Researcher: The target is an L,D-TPase catalytic domain-containing protein from Bacillota, and the sequence here may be one domain of it. The binder is a minibinder, a small protein made of three helices.
The target sequence is: MCGVTNPEKFEYKNGFEIDKEVKIKKPKIIIKKQKRILELWDGDILYGSYPVGLGWNPIGDKKKEGDGRTPEGEYYICIRNSKSKFYLSLGISYPNKEDGMEALNAGLIDQKTYEKIADAVNRKITPPWNTPLGGEIMIHGHGSHSDWTAGCVAVDNDIMDILWDNCPTGTPVIIEP
The starting binder is: QNDEELERRVEAAAEAELQRNPGLTPEELVALVRRDLGVEGGRPHFIANSVAAYTHAEWLKRQ

Structure prediction before any mutation:
Amino acid sequence: MCGVTNPEKFEYKNGFEIDKEVKIKKPKIIIKKQKRILELWDGDILYGSYPVGLGWNPIGDKKKEGDGRTPEGEYYICIRNSKSKFYLSLGISYPNKEDGMEALNAGLIDQKTYEKIADAVNRKITPPWNTPLGGEIMIHGHGSHSDWTAGCVAVDNDIMDILWDNCPTGTPVIIEP
Amino acid sequence: QNDEELERRVEAAAEAELQRNPGLTPEELVALVRRDLGVEGGRPHFIANSVAAYTHAEWLKRQ
């Protein structure tokens, strides 16, 4: 057991507030890079829209470790970390199969590495993060005022609290150009 | 000695490099910090990139 759990979703006995942890039933995150916004959805209903900071090289899809780019494509939350240097963090499942296939075709990774990425995505677990593609792309706190990260998606801490409370592992994350 | 110790070392190395050359880009800074500390991959590599990028952004605010 590696992480934070929420088995205690119940109310105070003599107080009020009953099921304080049930806020969004079908969470989905959409990050719109050009607009510098993150949208949190509950099914087809927009719950909120918030500013983000991106990697220092914010235009274009991430291709390799160290390029300062924030990835584009379809992902999911694969890990939750409450002990981040940048407050709380939710791990994005970069690389996905498309990222892996592009890297394989470019000769950046071999077939065996691609298969590990594909297997992790099929199982909806954390993909390998120690390949030339890089990894550990998080949504985390510490502010959204500039594109200051190495590729992560930075939000203000109060927004990170909202995402933390509503986005379990498996939450879809779509990152648009 | 773990992530926190590495984070402190990265911050110090990044500030030293920026004092020597305030015009470094984040990419250049990250590369220099990784070289200075001998970081070769995995989680240490991620920490170096992330913390050096943060240090660079904070440096720019002071300029």
What does the site look like?

Modeller: L,D-transpeptidases are known for crosslinking the bacterial cell wall. The site on this one is mostly loops. It offers the aromatic residues W56, F86, W129 and W148, the charged residues K85, E65 and E136, the histidines H140 and H142, and a stretch from T149 to C152. Everything said here about structure and binding comes from computation; none of it has been measured at the bench.

Researcher: How does the starting binder sit on it?

Modeller: Helix 3 does most of the work. Its Y54 lies against the target's F86, H142 and W148, its A53 against W56 and T149, and its R43 forms a salt bridge with E136. Helix 2 covers W56 with P26, E27 and V30, while E11 on helix 1 pairs with K85.

Researcher: Take Y54 first, on helix 3. What does Y54Q do?

Modeller: This variant is a far poorer predicted binder, so the start remains the running best. Y54 touches F86, H142 and W148, but with Q54 the model finds no placement it can trust, leaving no new contacts to compare. A likely reason is that glutamine has no aromatic ring to offer these neighbours.

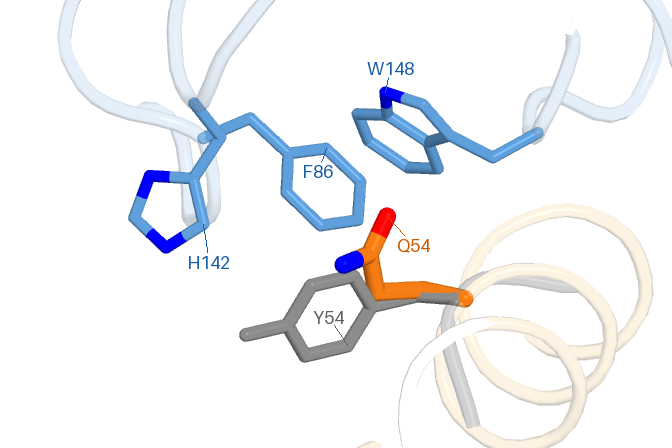
Y54Q laid onto the earlier design's pose, with the old side chain in gray, the new one in orange and the target's F86, H142 and W148 in blue. The close-ups each come from a single predicted structure, whose polar contacts are dashed; the text follows the consensus of the predictions, so the two can differ.

Researcher: Two helix 3 positions change together in the next variant, S50A and A53P. S50 sits by F86, and A53 by W56 and T149. What happens?

Modeller: The pair makes a far poorer predicted binder, and neither swap is kept. No dependable placement comes out, so the fate of those contacts is unknown. Proline tends to disrupt helices, which may be the problem at position 53, but the two swaps can't be separated.

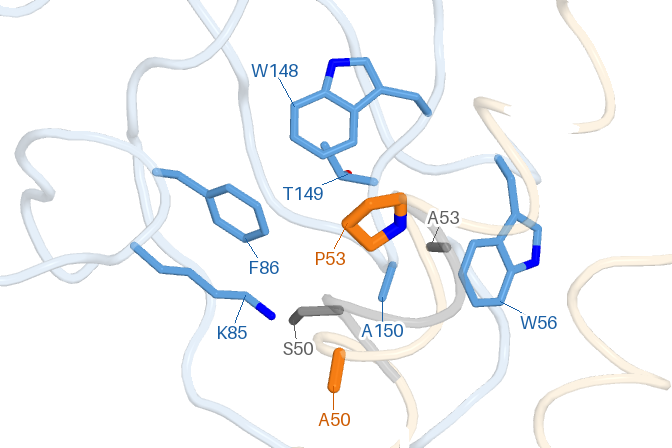
S50A and A53P, with the target's W56, K85, F86, W148, T149 and A150.

Researcher: What about F46N, H56L and A57H, all on helix 3? F46 rests on E136 and C152, A57 rests on W148, and H56 has no steady contact.

Modeller: That variant is a better predicted binder than the start, and all three swaps carry forward. N46 keeps E136 but gives up C152, H57 stays on W148, and L56 still has no steady contact. On helix 2, E27 loses its touch on W56. Polar asparagine may suit the charged E136 better than phenylalanine does, though no single swap can claim the gain.

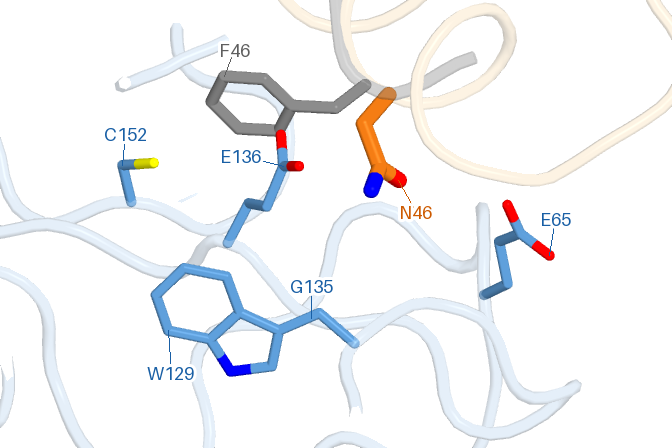
F46N, with the target's E65, W129, G135, E136 and C152.

Researcher: On that new running best, E11Y and P26A come together. E11 holds a salt bridge with K85 from helix 1, and P26 covers W56 from helix 2. Do they help?

Modeller: No, the result is a poorer predicted binder, and the running best stands. Y11 makes no steady contact, so the salt bridge with K85 is gone. A26 still rests on W56, and E27 touches W56 again. The lost charge pairing is a plausible cause, but P26A can't be cleared.

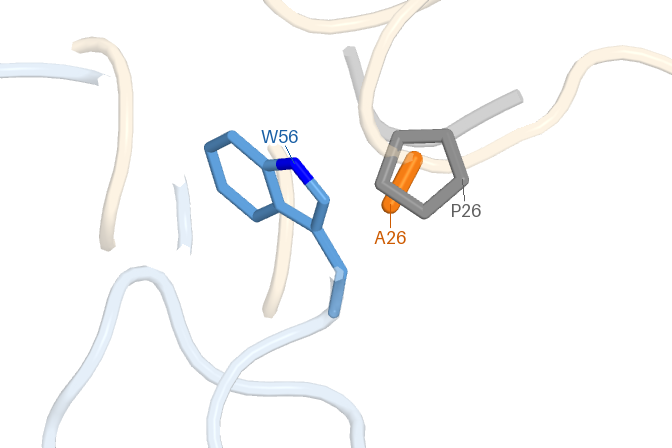
P26A, with the target's W56.

Researcher: Back at position 54, what does Y54R do?

Modeller: Predicted binding is far poorer, and Y54 stays. Once more the model gives no reliable placement, so what R54 would touch in place of F86, H142 and W148 is unknown. Arginine is long and charged but, like glutamine, lacks the aromatic ring, which probably matters here.

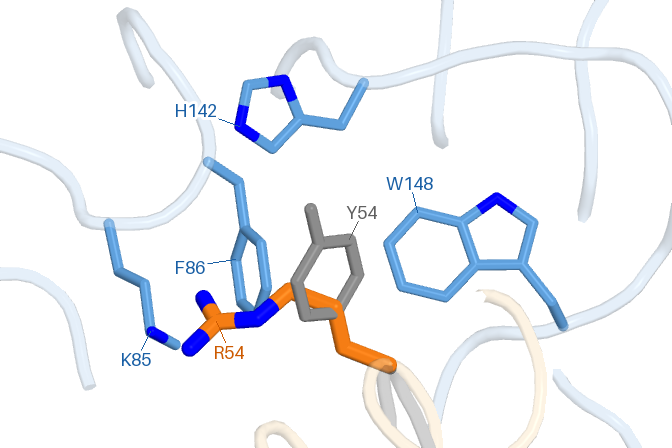
Y54R laid onto the earlier design's pose, with the target's K85, F86, H142 and W148.

Researcher: V30M on helix 2 and V51L on helix 3 both enlarge a greasy side chain. V30 faces W56 and V51 faces K85. How does the variant fare?

Modeller: It is a far poorer predicted binder, and both valines remain. M30 keeps W56 and adds A150, L51 keeps K85, and E27 reaches W56. Meanwhile E7 loses K85 and A53 loses W56. The extra bulk may disturb the fit nearby, although the contacts don't show which swap is responsible.

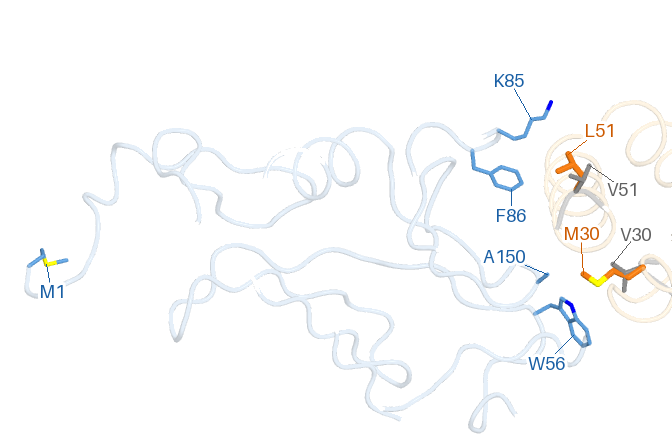
V30M and V51L, with the target's M1, W56, K85, F86 and A150.

Researcher: Now three helix 3 swaps, I47L, V51F and A53L. I47 has no steady contact, V51 lies on K85, and A53 lies on W56 and T149. What is the outcome?

Modeller: A far poorer predicted binder, with nothing carried forward. The binder has no trustworthy position in the model, so the new side chains can't be assigned contacts. Crowding from the larger F51 and L53 is one possible explanation, but the trial doesn't isolate either.

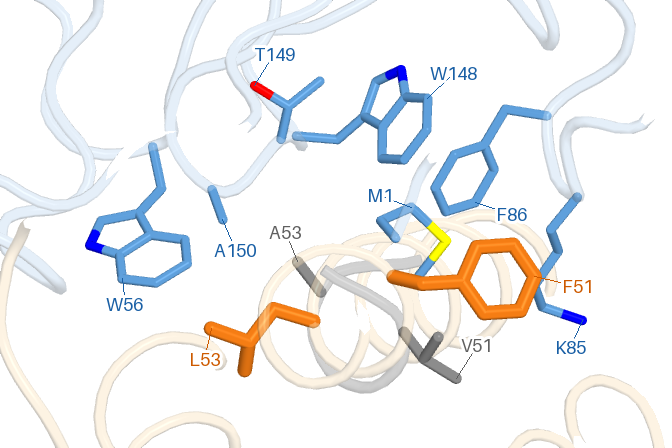
V51F and A53L laid onto the earlier design's pose, with the target's M1, W56, K85, F86, W148, T149 and A150.

Researcher: What of G41Y, N46R and I47F? G41 is in the loop before helix 3, just grazing E65, N46 sits on E136, and I47 has no steady contact.

Modeller: Together they give a far poorer predicted binder, and the running best is unchanged. On charge alone, R46 could attract E136, yet no credible placement emerges to show whether it does. With three swaps at once and no contacts to read, the cause stays open.

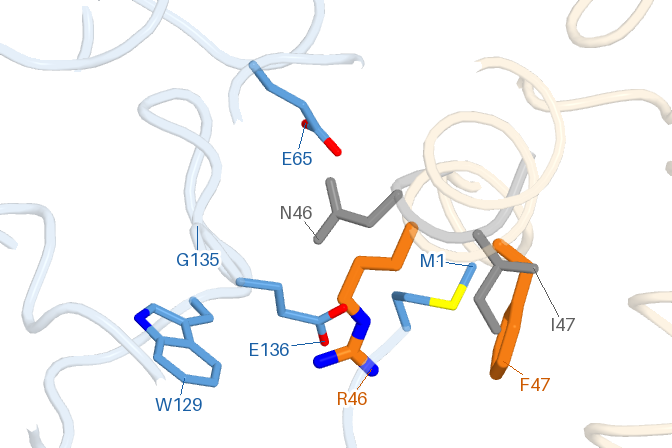
N46R and I47F laid onto the earlier design's pose, with the target's M1, E65, W129, G135 and E136.

Researcher: E11Y returns, this time with Y54W. Does another aromatic residue work at position 54?

Modeller: The variant is a poorer predicted binder, so E11 and Y54 both stay. W54 still reaches F86, H142 and W148, just as tyrosine does. Y11 again has no steady contact and forfeits the salt bridge with K85. That loss may well explain the drop, but a cost from tryptophan isn't ruled out.

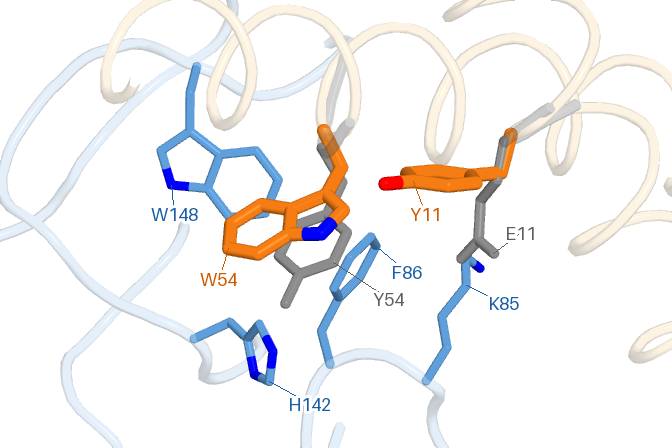
E11Y and Y54W, with the target's K85, F86, H142 and W148.

Researcher: S50E is a single swap on helix 3, placing an acid where serine touches only F86. What does it do?

Modeller: It is a far better predicted binder, and E50 joins the running best. E50 keeps F86, adds T149 and C152, and hydrogen-bonds to H140 and to the backbone of A150. Elsewhere, E11 also packs against K85, R34 forms a salt bridge with E65, and N46 hydrogen-bonds to the backbone of W129. The longer, acidic side chain probably gains from the polar partners within its reach.

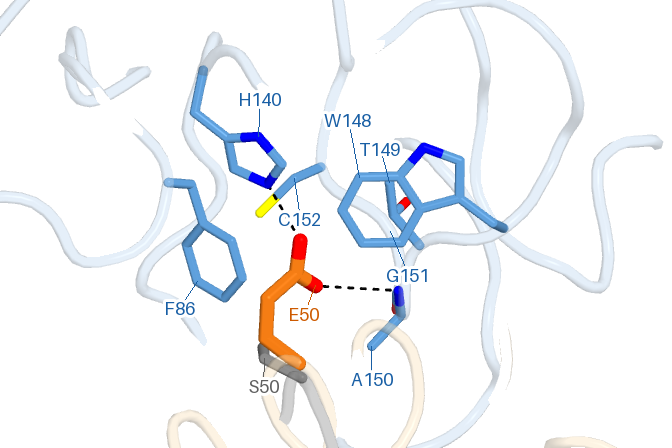
S50E, with the target's F86, H140, W148, T149, A150, G151 and C152.

Researcher: With E50 in place, what about R20K, on helix 1?

Modeller: Predicted binding is about the same, and R20 is kept. Neither R20 nor K20 has a steady contact with the target. The swap also preserves the positive charge, so little change is unsurprising.

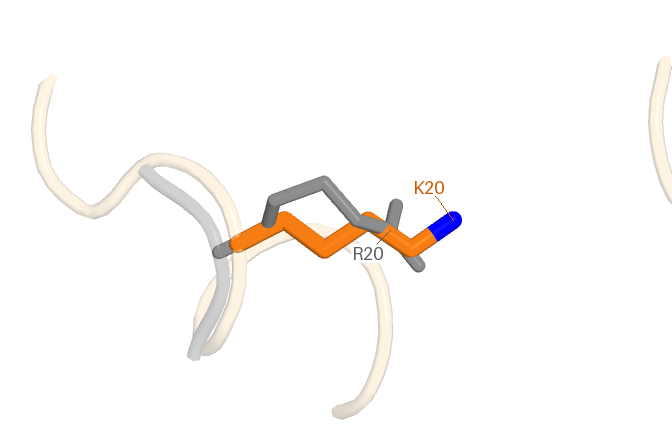
R20K, with no target residue close enough to be drawn.

Researcher: And R34K with A53W? R34 on helix 2 pairs with E65, while A53 on helix 3 sits by W56 and T149.

Modeller: This is a far poorer predicted binder, and both original residues stay. The model offers no firm placement, so neither site can be compared. K34 keeps the positive charge, whereas W53 is much larger than alanine, so bulk at 53 is the likelier suspect, though not an isolated one.

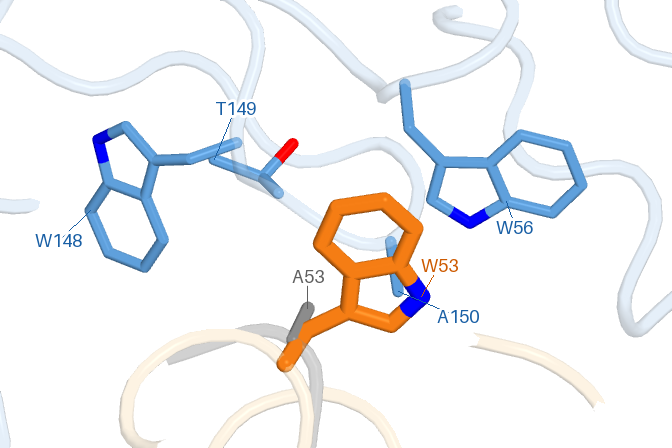
A53W, with the target's W56, W148, T149 and A150.

Researcher: Next come P26A, N46Q and E50K, the last reversing the charge at position 50. What changes?

Modeller: Predicted binding is far poorer, and none of the three is kept. K50 still touches F86 but swaps H140, T149, A150 and C152 for E136, including a salt bridge. Q46 keeps its hydrogen bond to the backbone of W129 but no longer packs on G135 and E136, while A26 stays on W56. R34 loses its salt bridge with E65, E7 and E11 stop packing on K85, and H57 gains a hydrogen bond to the backbone of H142. The new charge pair evidently doesn't make up for the whole set of changes, whose shares are unknown.

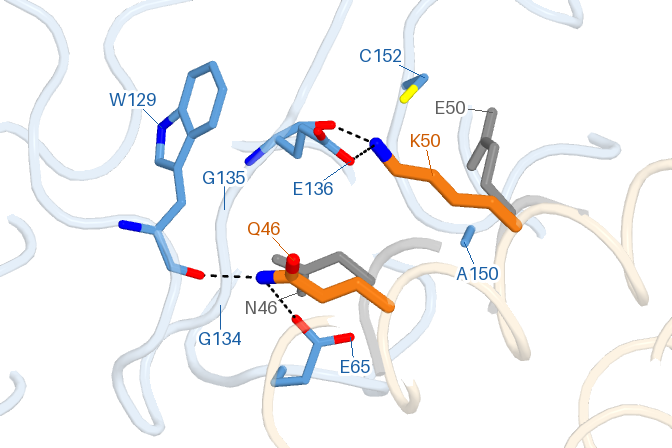
N46Q and E50K, with the target's E65, W129, G134, G135, E136, A150 and C152.

Researcher: A53V tests position 53 alone. Is a slightly larger side chain tolerated?

Modeller: Not according to the model, which makes it a far poorer predicted binder; A53 stays. V53 keeps T149 and picks up A150 but loses W56, and N46 loses G135. Valine's added bulk probably fits badly here.

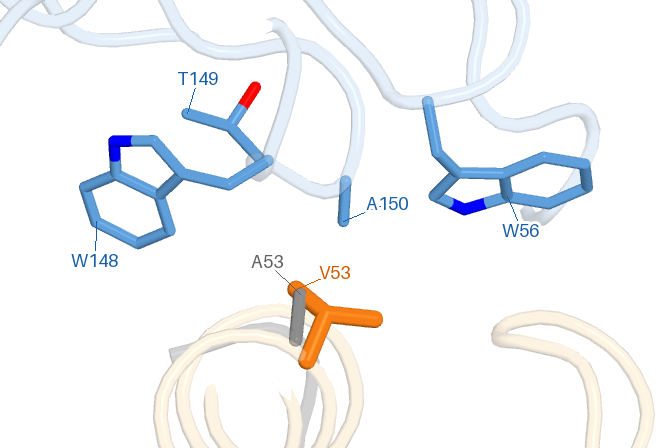
A53V, with the target's W56, W148, T149 and A150.

Researcher: What about E27I on helix 2 with G42A in the loop before helix 3? E27 only brushes W56, and G42 only brushes N130.

Modeller: The variant is a poorer predicted binder, and the running best holds. I27 brushes G66 as well as W56, while A42 loses N130. The backbones of N46 and I47 now hydrogen-bond to E136, and E50 packs on H140. Against that, R43 loses its salt bridge with E136 and E11 stops packing on K85. Losing the R43 charge pair may outweigh the gains, but which swap causes it is unclear.

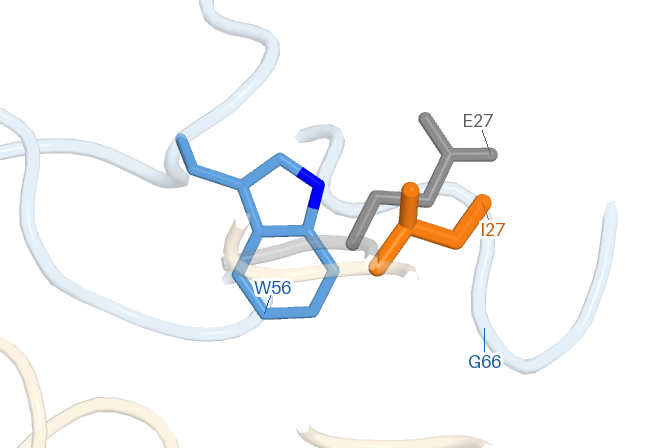
E27I, with the target's W56 and G66.

Researcher: P26V, V30L and E50D come as a set. P26 and V30 cover W56, and aspartate at 50 keeps the acid but shortens it. How does that go?

Modeller: The set is a far poorer predicted binder, and all three positions stay as they are. There is no settled placement to compare. Aspartate may be too short to reach E50's partners, but the helix 2 swaps could equally be at fault.

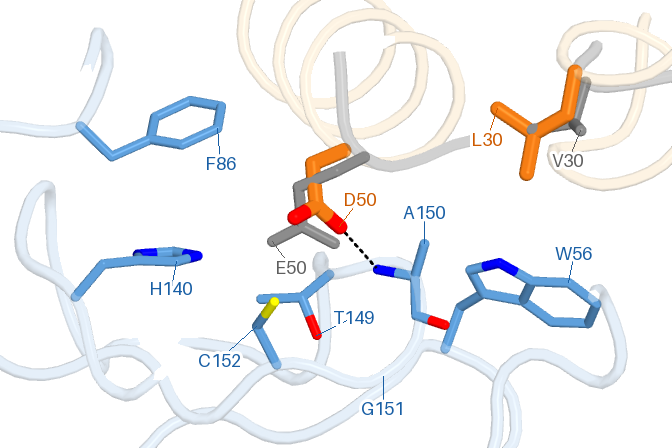
V30L and E50D, with the target's W56, F86, H140, T149, A150, G151 and C152.

Researcher: And N21D with H45A? N21 is in a loop without steady contact, and H45 on helix 3 both packs on and hydrogen-bonds to E65.

Modeller: The two make a better predicted binder, and both carry forward. A45 still packs on E65 but loses the hydrogen bond, D21 touches nothing steadily, and E50 now packs on A150 too. These contacts don't clearly explain the gain, and the trial doesn't divide it between the swaps.

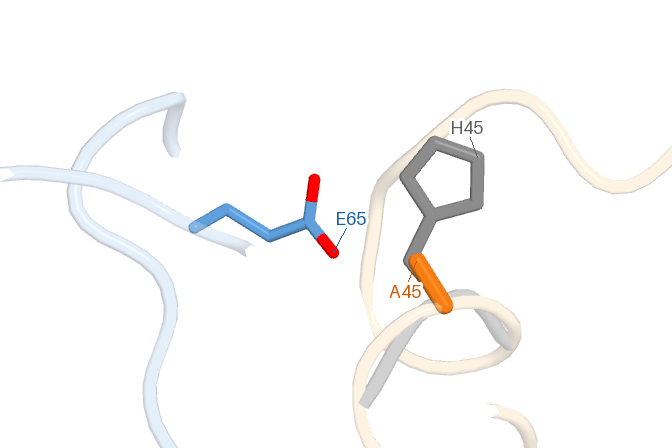
H45A, with the target's E65.

Researcher: Which design is best overall, then?

Modeller: That last variant, which is a far better predicted binder than the start. It carries N21D, H45A, F46N, S50E, H56L and A57H.
The final binder is: QNDEELERRVEAAAEAELQRDPGLTPEELVALVRRDLGVEGGRPANIANEVAAYTLHEWLKRQ

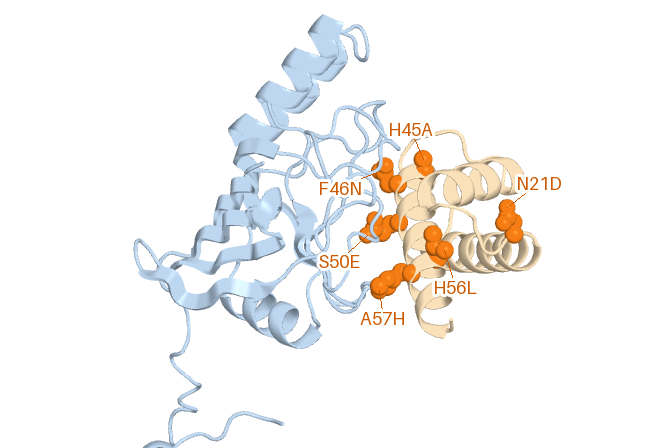
The whole final complex, with the target in pale blue, the binder in pale orange and the side chains that differ from the start as orange spheres.

Researcher: What does this target want from a binder?

Modeller: The predictions favor a helix 3 that carries most of the interface. Position 50 wants glutamate, which reaches H140 and the T149 to C152 stretch; serine is far weaker there, and the variants with lysine or aspartate do badly, though in company with other swaps. Position 54 wants an aromatic residue against F86, H142 and W148. Glutamine and arginine each fail alone, tyrosine is the proven choice within these predictions, and tryptophan keeps the contacts but is untested by itself.

Researcher: And where should bulk and charge go?

Modeller: Keep position 53 small, as alanine, between W56 and T149. Valine alone is far poorer, and every variant with proline, leucine or tryptophan there is too. Match charges around the rim, with E11 facing K85, R34 facing E65 and R43 facing E136. Both variants with tyrosine at 11 lose that salt bridge and rank lower, each alongside another swap. Asparagine at 46 and alanine at 45 belong to favored combinations, so their own shares are uncertain. On helix 2, P26 and V30 cover W56, and no variant that changes them does better. The things to avoid are bulk at 53, loss of the ring at 54, and the assumption that a new salt bridge, such as K50 with E136, repays the contacts it replaces.